Q: The target is the knottin scorpion toxin-like domain-containing protein from Phaseolus vulgaris.

Target sequence: MKETDVKDLGEWMSRKDIEEKDVYCCSDNHVQSCNPGTQDDKHCNSLCLNHPCGKGGRCKVFGHKNPRHFCHCFC

Starting minibinder: NFLLYQIKKLLKRLLRIVKKDPKAAEELIPEIMEKIRQLQRQIQQQQQALEEEEDEEDEDVRHLRRQNRRQRRTLRRIRRVLRRIIRMIRRMQ

Backbone model:
Amino acid sequence: MKETDVKDLGEWMSRKDIEEKDVYCCSDNHVQSCNPGTQDDKHCNSLCLNHPCGKGGRCKVFGHKNPRHFCHCFC
Amino acid sequence: NFLLYQIKKLLKRLLRIVKKDPKAAEELIPEIMEKIRQLQRQIQQQQQALEEEEDEEDEDVRHLRRQNRRQRRTLRRIRRVLRRIIRMIRRMQ
């Protein structure tokens, strides 16, 4: 039982780390503040550069009636 | 996702030490639980925002919905694994 659980998580981590570009890259992330065209762009870029994808990012606005701001990490 | 990456790192550390130092492993659990709660809130907030979006043919909307579904599945698996590790630690004590 314990060995099966450890093996399952180890396999999940190994597979996910290799194939999870969609989870880490091309992703929109919640941060406390992400206003495009402000210092928040630099903060978002830094977070994405220190992320495993390492390609940087910028703030993105989503929605029309109730706009939401995300930190988008590039592919 | 920043929180998901942080949670995976903490789980890897937890798995490395759980047999050798169960007391140290138990001390990591509150931090992992807090990050899981934060991730759950982010996923729920994004799910609500996506439900408000009217243009279902928008490629950004479709991409975010797919990402949201993948993140929900990943979080369920993380919770299941963490519960099993907690039970293991408690039996060792």
């Amino acid at each position: 039982m314990k060995e099966t659980d450890v093996k399952d998580l180890g396999e999940w981590m190994s597979r996910k780390d290799i194939e999870e570009k969609d989870v880490y890259c091309c992703s929109d992330n919640h941060v406390q503040s992400c206003n495009p065209g402000t210092q928040d762009d630099k903060h978002c870029n830094s977070l994405c550069l220190n992320h495993p994808c390492g390609k940087g990012g910028r703030c993105k606005v989503f929605g029309h009636k109730n706009p939401r701001h995300f930190c988008h990490c590039f592919c | 996702n920043f929180l998901l990456y942080q949670i995976k790192k903490l789980l890897k550390r937890l798995l490395r030490i759980v047999k050798k130092d169960p007391k140290a492993a138990e001390e990591l659990i509150p931090e992992i639980m807090e990050k899981i709660r934060q991730l759950q809130r982010q996923i729920q907030q994004q799910q609500q925002a996506l439900e408000e979006e009217e243009d279902e043919e928008d490629e950004d909307v479709r991409h975010l919905r797919r990402q949201n579904r993948r993140q929900r599945r990943t979080l369920r698996r993380i919770r299941r694994v963490l519960r099993r590790i907690i039970r293991m630690i408690r039996r060792m004590q």

A: All structures and outcomes here are computed predictions, with no experimental measurement behind them.

Q: Trial 1 is K9Q, in the binder's first helix. The starting design, our template, has no reliable pose to show what K9 touches. Does the change leave binding intact?

A: Yes, predicted binding is essentially untouched. Binder Q9 makes no consistent contact with the target, and the change is not kept.

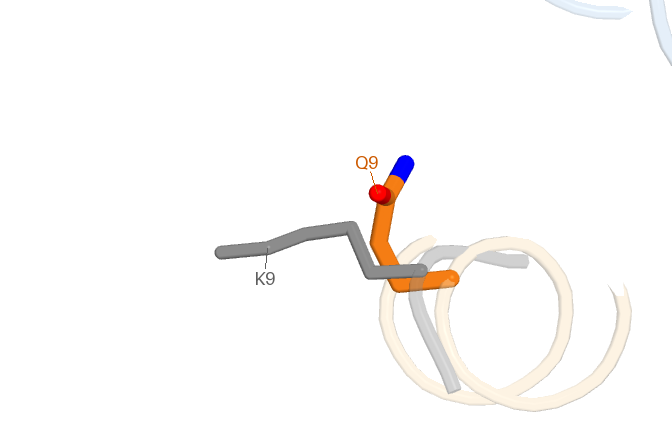
K9Q, with the old side chain gray and the new one orange; target residues, blue in close-ups, are too distant to appear. In every panel, a dashed line is a polar contact in that particular model; the text goes by what most predictions agree on, which may be fewer bonds.

Q: Trial 2 is I85L, in helix 3, again with the old contacts unknown. Is it favourable?

A: It is predicted to be neutral. Binder L85 rests against target L9, but this conservative swap brings no clear gain, so the template stays.

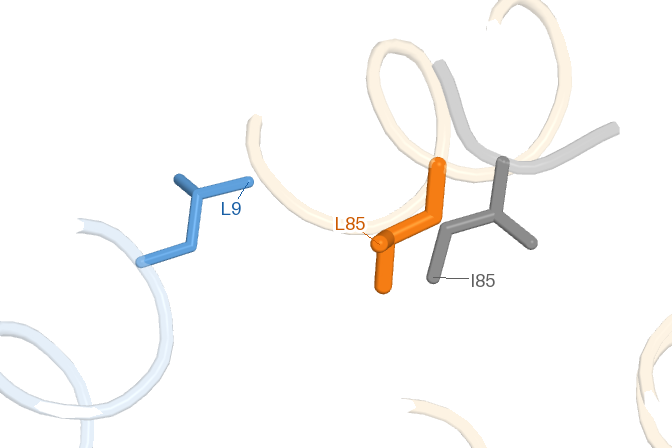
I85L beside target L9.

Q: Trial 3 is R77I, also in helix 3 with no known contacts. Does it improve on the template?

A: No, predicted binding is on a par. Neither version docks convincingly, so there are no contacts to interpret. Binder R77 stays.

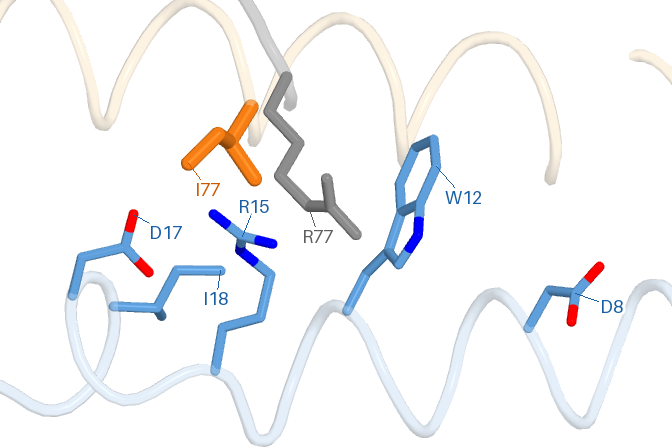
R77I with target D8, W12, R15, D17 and I18.

Q: Trial 4 combines V61Y and I78S in helix 3, where the old contacts are likewise unknown. What is the consequence for target engagement?

A: Stronger engagement is predicted, and this becomes the template. There is now a defined pose, with binder Y61 against target G63 and binder S78 just grazing target W12. The aromatic ring may add useful surface, or the small serine may let the helix settle, but neither change can be credited alone.

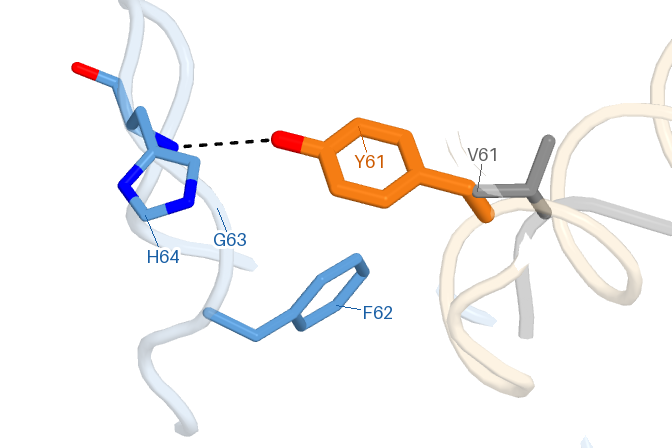
V61Y with target F62, G63 and H64.

Q: Trial 5 is L64N. This helix 3 leucine sits against target D28, F62 and F70. Would the variant bind more weakly or more strongly?

A: Far more weakly, by prediction, and it no longer has a reliable pose. The two target phenylalanines probably need a hydrophobic partner, which polar asparagine cannot supply. Leucine stays.

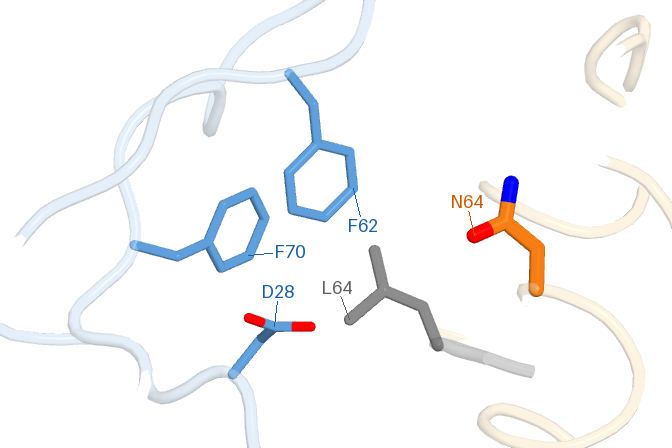
L64N overlaid on the template's pose, with target D28, F62 and F70.

Q: Trial 6 is R70Y, in helix 3. The arginine touches target D22 and hydrogen-bonds to its backbone. Which way does affinity move?

A: Predicted affinity stays put. Binder Y70 leans on target V23 instead. Elsewhere, binder Q46 and R84 gain contacts with target F70 and M1, while binder Q67 and M92 lose theirs with target S27 and M1. The gains and losses may cancel, and the template is unchanged.

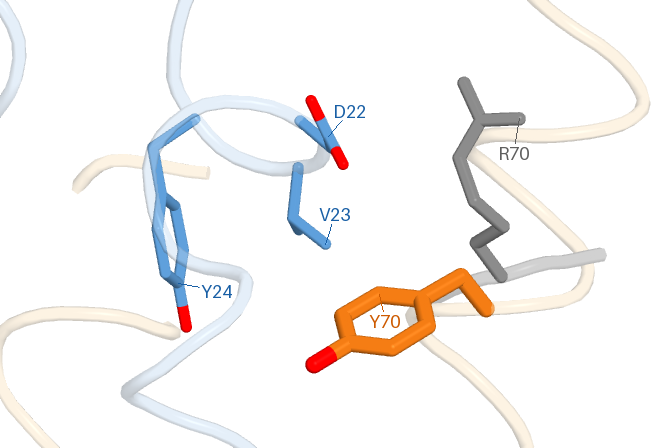
R70Y with target D22, V23 and Y24.

Q: Trial 7 is Q67Y. This helix 3 glutamine lies against target S27 and hydrogen-bonds to the backbone of target D28. Does binding stay intact?

A: No, predicted binding is severely impaired, and the pose becomes uncertain. A bulky, rigid tyrosine probably cannot reproduce the amide's hydrogen bond to the target strand. The change is dropped.

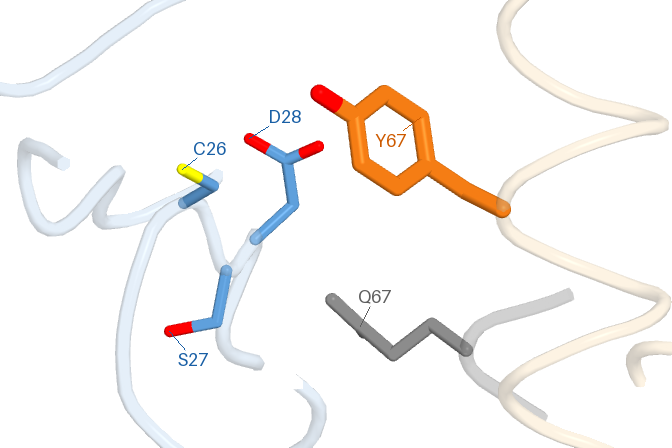
Q67Y overlaid on the template's pose, with target C26, S27 and D28.

Q: Trial 8 pairs Q67S with R70N, replacing the helix 3 residues that bond to the target backbone at D28 and D22. Is that favourable?

A: No, it is predicted to be highly unfavourable, with no dependable pose, and neither change is kept. Both side chains are shorter and may fail to reach the backbone. That fits a need for glutamine at binder position 67, although R70N may share the blame.

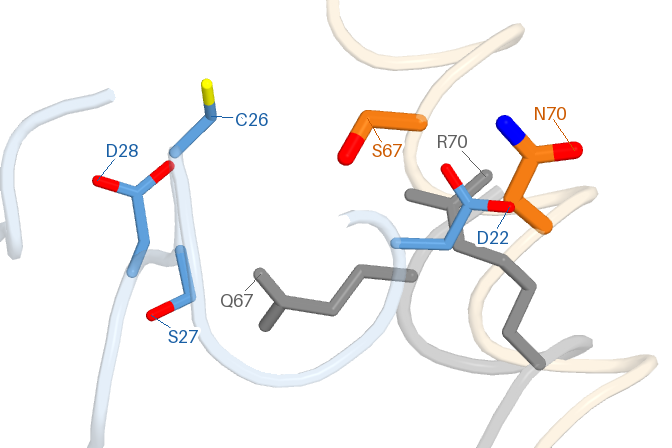
Q67S and R70N overlaid on the template's pose, with target D22, C26, S27 and D28.

Q: Trial 9 makes Y5H and K12L in helix 1. The tyrosine contacts target Y24, H51 and P52, while the lysine only brushes target M13. Is binding improved over the template?

A: No, it is modelled as about equal, so the template stays. Binder H5 keeps the same partners, suggesting that another ring can serve here, and binder L12 settles against target M13. Binder E52 gains contact with target K65, but salt bridges from binder K8 and K19 to target E20 and E3 disappear, perhaps offsetting the added packing.

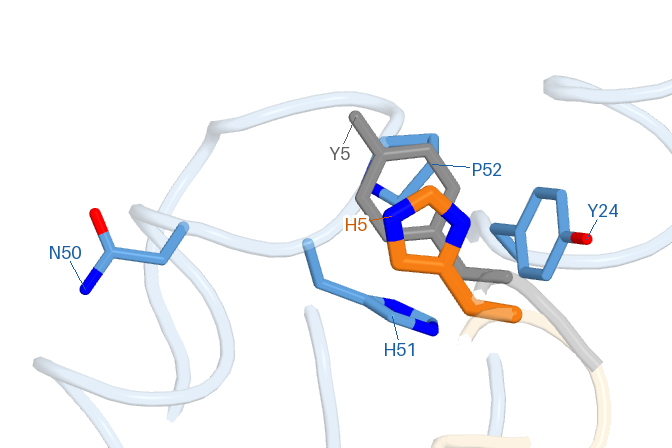
Y5H with target Y24, N50, H51 and P52.

Q: Trial 10 is Y5W, at that same tyrosine beside target Y24, H51 and P52. What happens to engagement?

A: It is predicted to strengthen, and Y5W joins the template. Tryptophan keeps those partners, and its broader ring system probably covers their rings more fully. Binder F2 also gains contact with target C48, while binder Q46 loses a hydrogen bond to target H30.

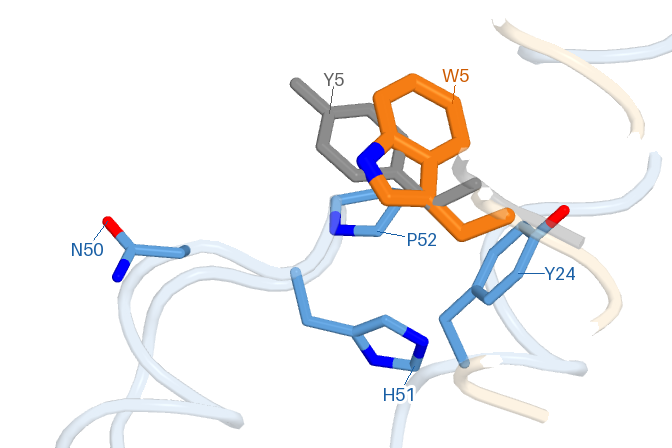
Y5W with target Y24, N50, H51 and P52.

Q: Trial 11 combines F2Y and L11M in helix 1. The phenylalanine nestles among target N29, V31, L47, C48, H51, C71 and C73, and the leucine grazes target M13. Weaker or stronger?

A: Much weaker binding is expected, with no trustworthy pose, so both are dropped. Tyrosine's hydroxyl may be hard to fit into that largely hydrophobic pocket, but a contribution from L11M cannot be excluded.

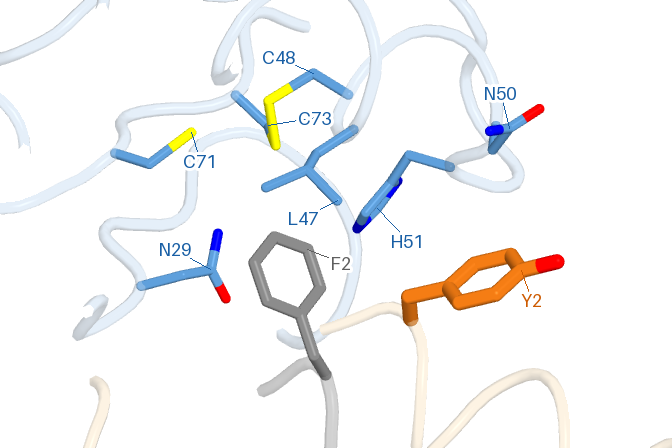
F2Y with target N29, L47, C48, N50, H51, C71 and C73.

Q: Trial 12 is K19A. This helix 1 lysine touches target M1 and V6 and forms a salt bridge with target E3. Where does affinity go?

A: Essentially nowhere, in the prediction. Alanine retains only the contact with target M1, and binder Q46 regains its hydrogen bond to target H30. The salt bridge seems dispensable in this template, but with no gain, lysine stays.

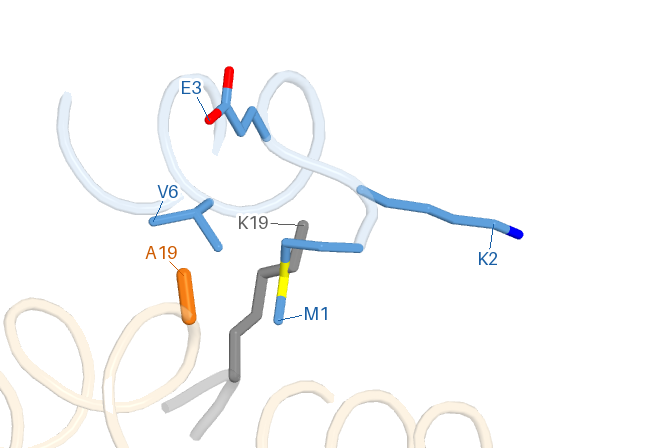
K19A with target M1, K2, E3 and V6.

Q: Trial 13 is M88I, in helix 3, where methionine lies against target M1, D5 and V6. Does it leave binding intact?

A: Yes, and predicted binding improves greatly, making this the template. Isoleucine itself only skims target V6, so its own contacts do not explain the gain. Elsewhere, binder F2 adds a backbone hydrogen bond to target N29, and binder L4 and L11 meet target V23 and M13. Contacts from binder F2, K8 and L15 to target C48, E20 and V6, respectively, are lost. The shorter side chain may let the whole binder reseat.

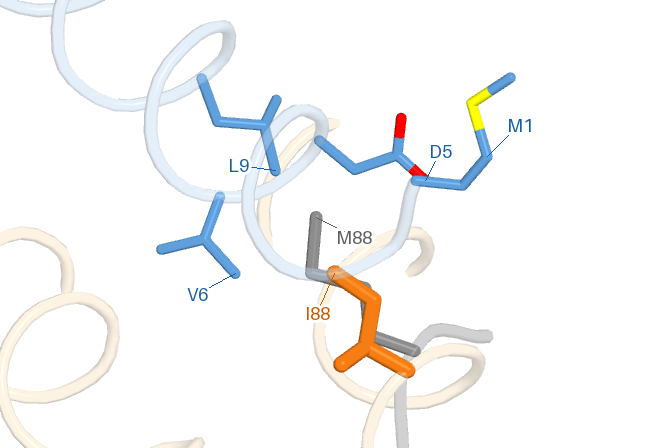
M88I with target M1, D5, V6 and L9.

Q: Trial 14 pairs E27K in helix 2 with T74I in helix 3. The glutamate has no lasting target contact, and the threonine hydrogen-bonds to target E20. Is the pair favourable?

A: No, it is predicted to be unfavourable and is not kept. Binder K27 also finds no steady partner, while binder I74 trades the hydrogen bond for contact with target V23. Binder R91 gains a salt bridge to target D5, but binder Q42, V81 and R84 lose interactions with target H30, M13 and L9. Losing threonine's hydroxyl is a plausible cause, though that change is not isolated.

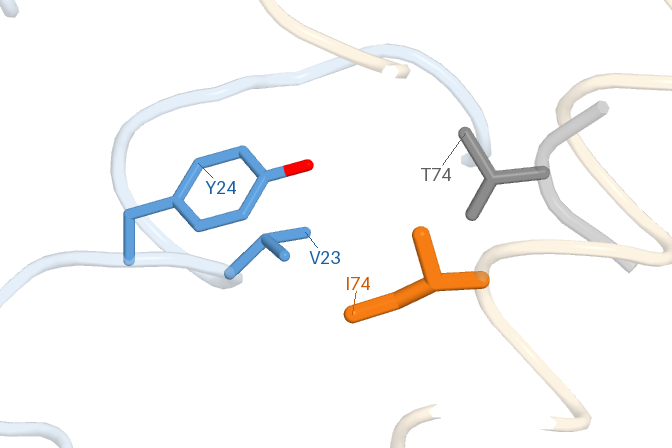
T74I with target V23 and Y24, the earlier binder overlaid on the new pose.

Q: Trial 15 is K19L. In the current template, this helix 1 lysine touches target E3 and V6, with a salt bridge to E3. Does binding improve?

A: No, predicted binding declines sharply, so lysine stays. Leucine contacts target K2, E3 and V6 without the salt bridge, and binder Q45 loses its hydrogen bond to target H30. Since alanine is tolerated in trial 12, lost charge alone is a poor explanation. A bulky hydrophobic group may suit these charged neighbours badly, or the bridge may matter more after M88I.

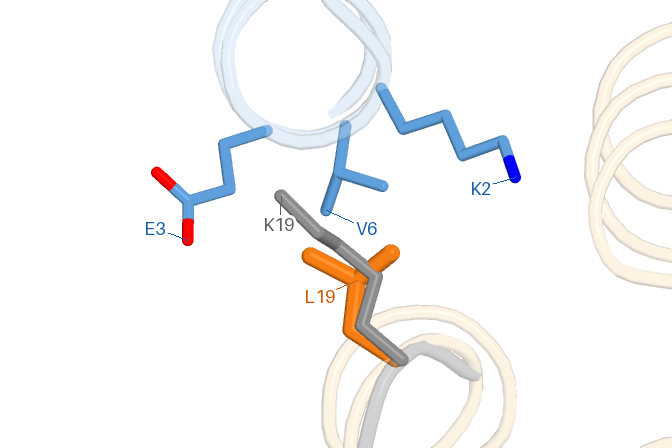
K19L with target K2, E3 and V6.

Q: Trial 16 is A49F, in helix 2, where alanine sits against target F62 and R68. What follows for engagement?

A: Much weaker engagement is predicted, and the change is dropped. Phenylalanine keeps both partners and reaches target G63. Binder K8, Y61 and Q67 gain interactions with target E20, G63 and S27, but binder L4, L11 and Q42 lose interactions with target V23, M13 and H30. The large ring probably nudges the binder out of its better seating.

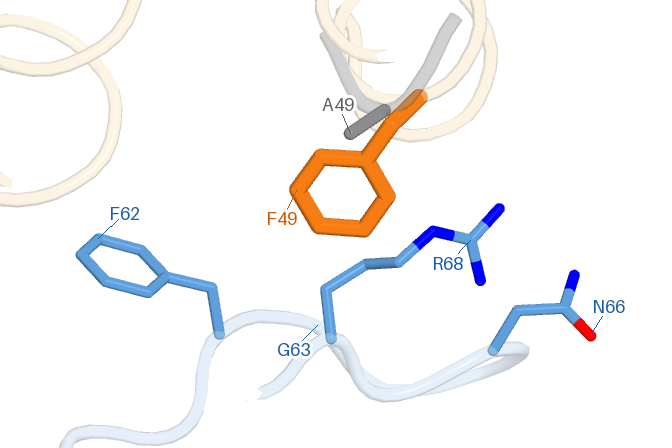
A49F with target F62, G63, N66 and R68.

Q: Which design is best overall?

A: The one carrying Y5W, V61Y, I78S and M88I. It has a confidently modelled interface and is predicted to bind far better than the start.

Final sequence: NFLLWQIKKLLKRLLRIVKKDPKAAEELIPEIMEKIRQLQRQIQQQQQALEEEEDEEDEDYRHLRRQNRRQRRTLRRSRRVLRRIIRIIRRMQ

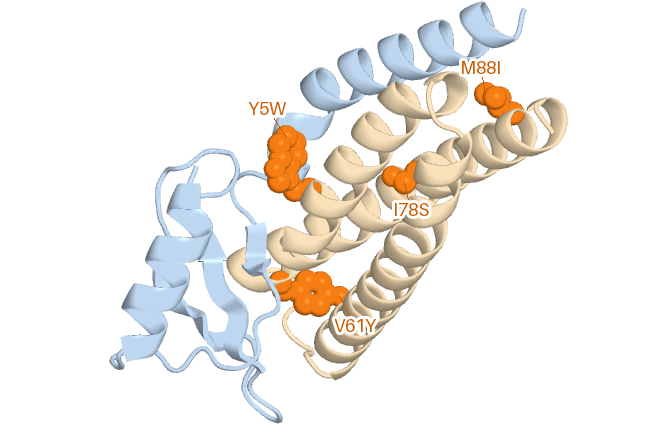
The final complex, with the target pale blue, the binder pale orange and the side chains that differ from the start as orange spheres.

Q: What does this target want from a binder?

A: The predictions favour well-fitted hydrophobic anchors on the binder: phenylalanine at 2 in the pocket around target V31 and L47, tryptophan at 5 against target Y24, H51 and P52, and leucine at 64 against target F62 and F70. Binder L11, L15, V18 and V81 cover the target helix bearing V6, L9 and M13.

Around these, they favour polar binder residues that reach their partners: glutamine at 67 for the backbone of target D28, probably threonine at 74 for target E20, and lysine rather than leucine at 19 near target E3. Binder Y61 and S78 are supported only as a pair.

More local contact is not always better, since the predictions prefer isoleucine to methionine at binder position 88 and alanine to phenylalanine at 49. They also argue against a polar residue at 64, against replacing the glutamine at 67 and, less certainly, against adding a hydroxyl at 2.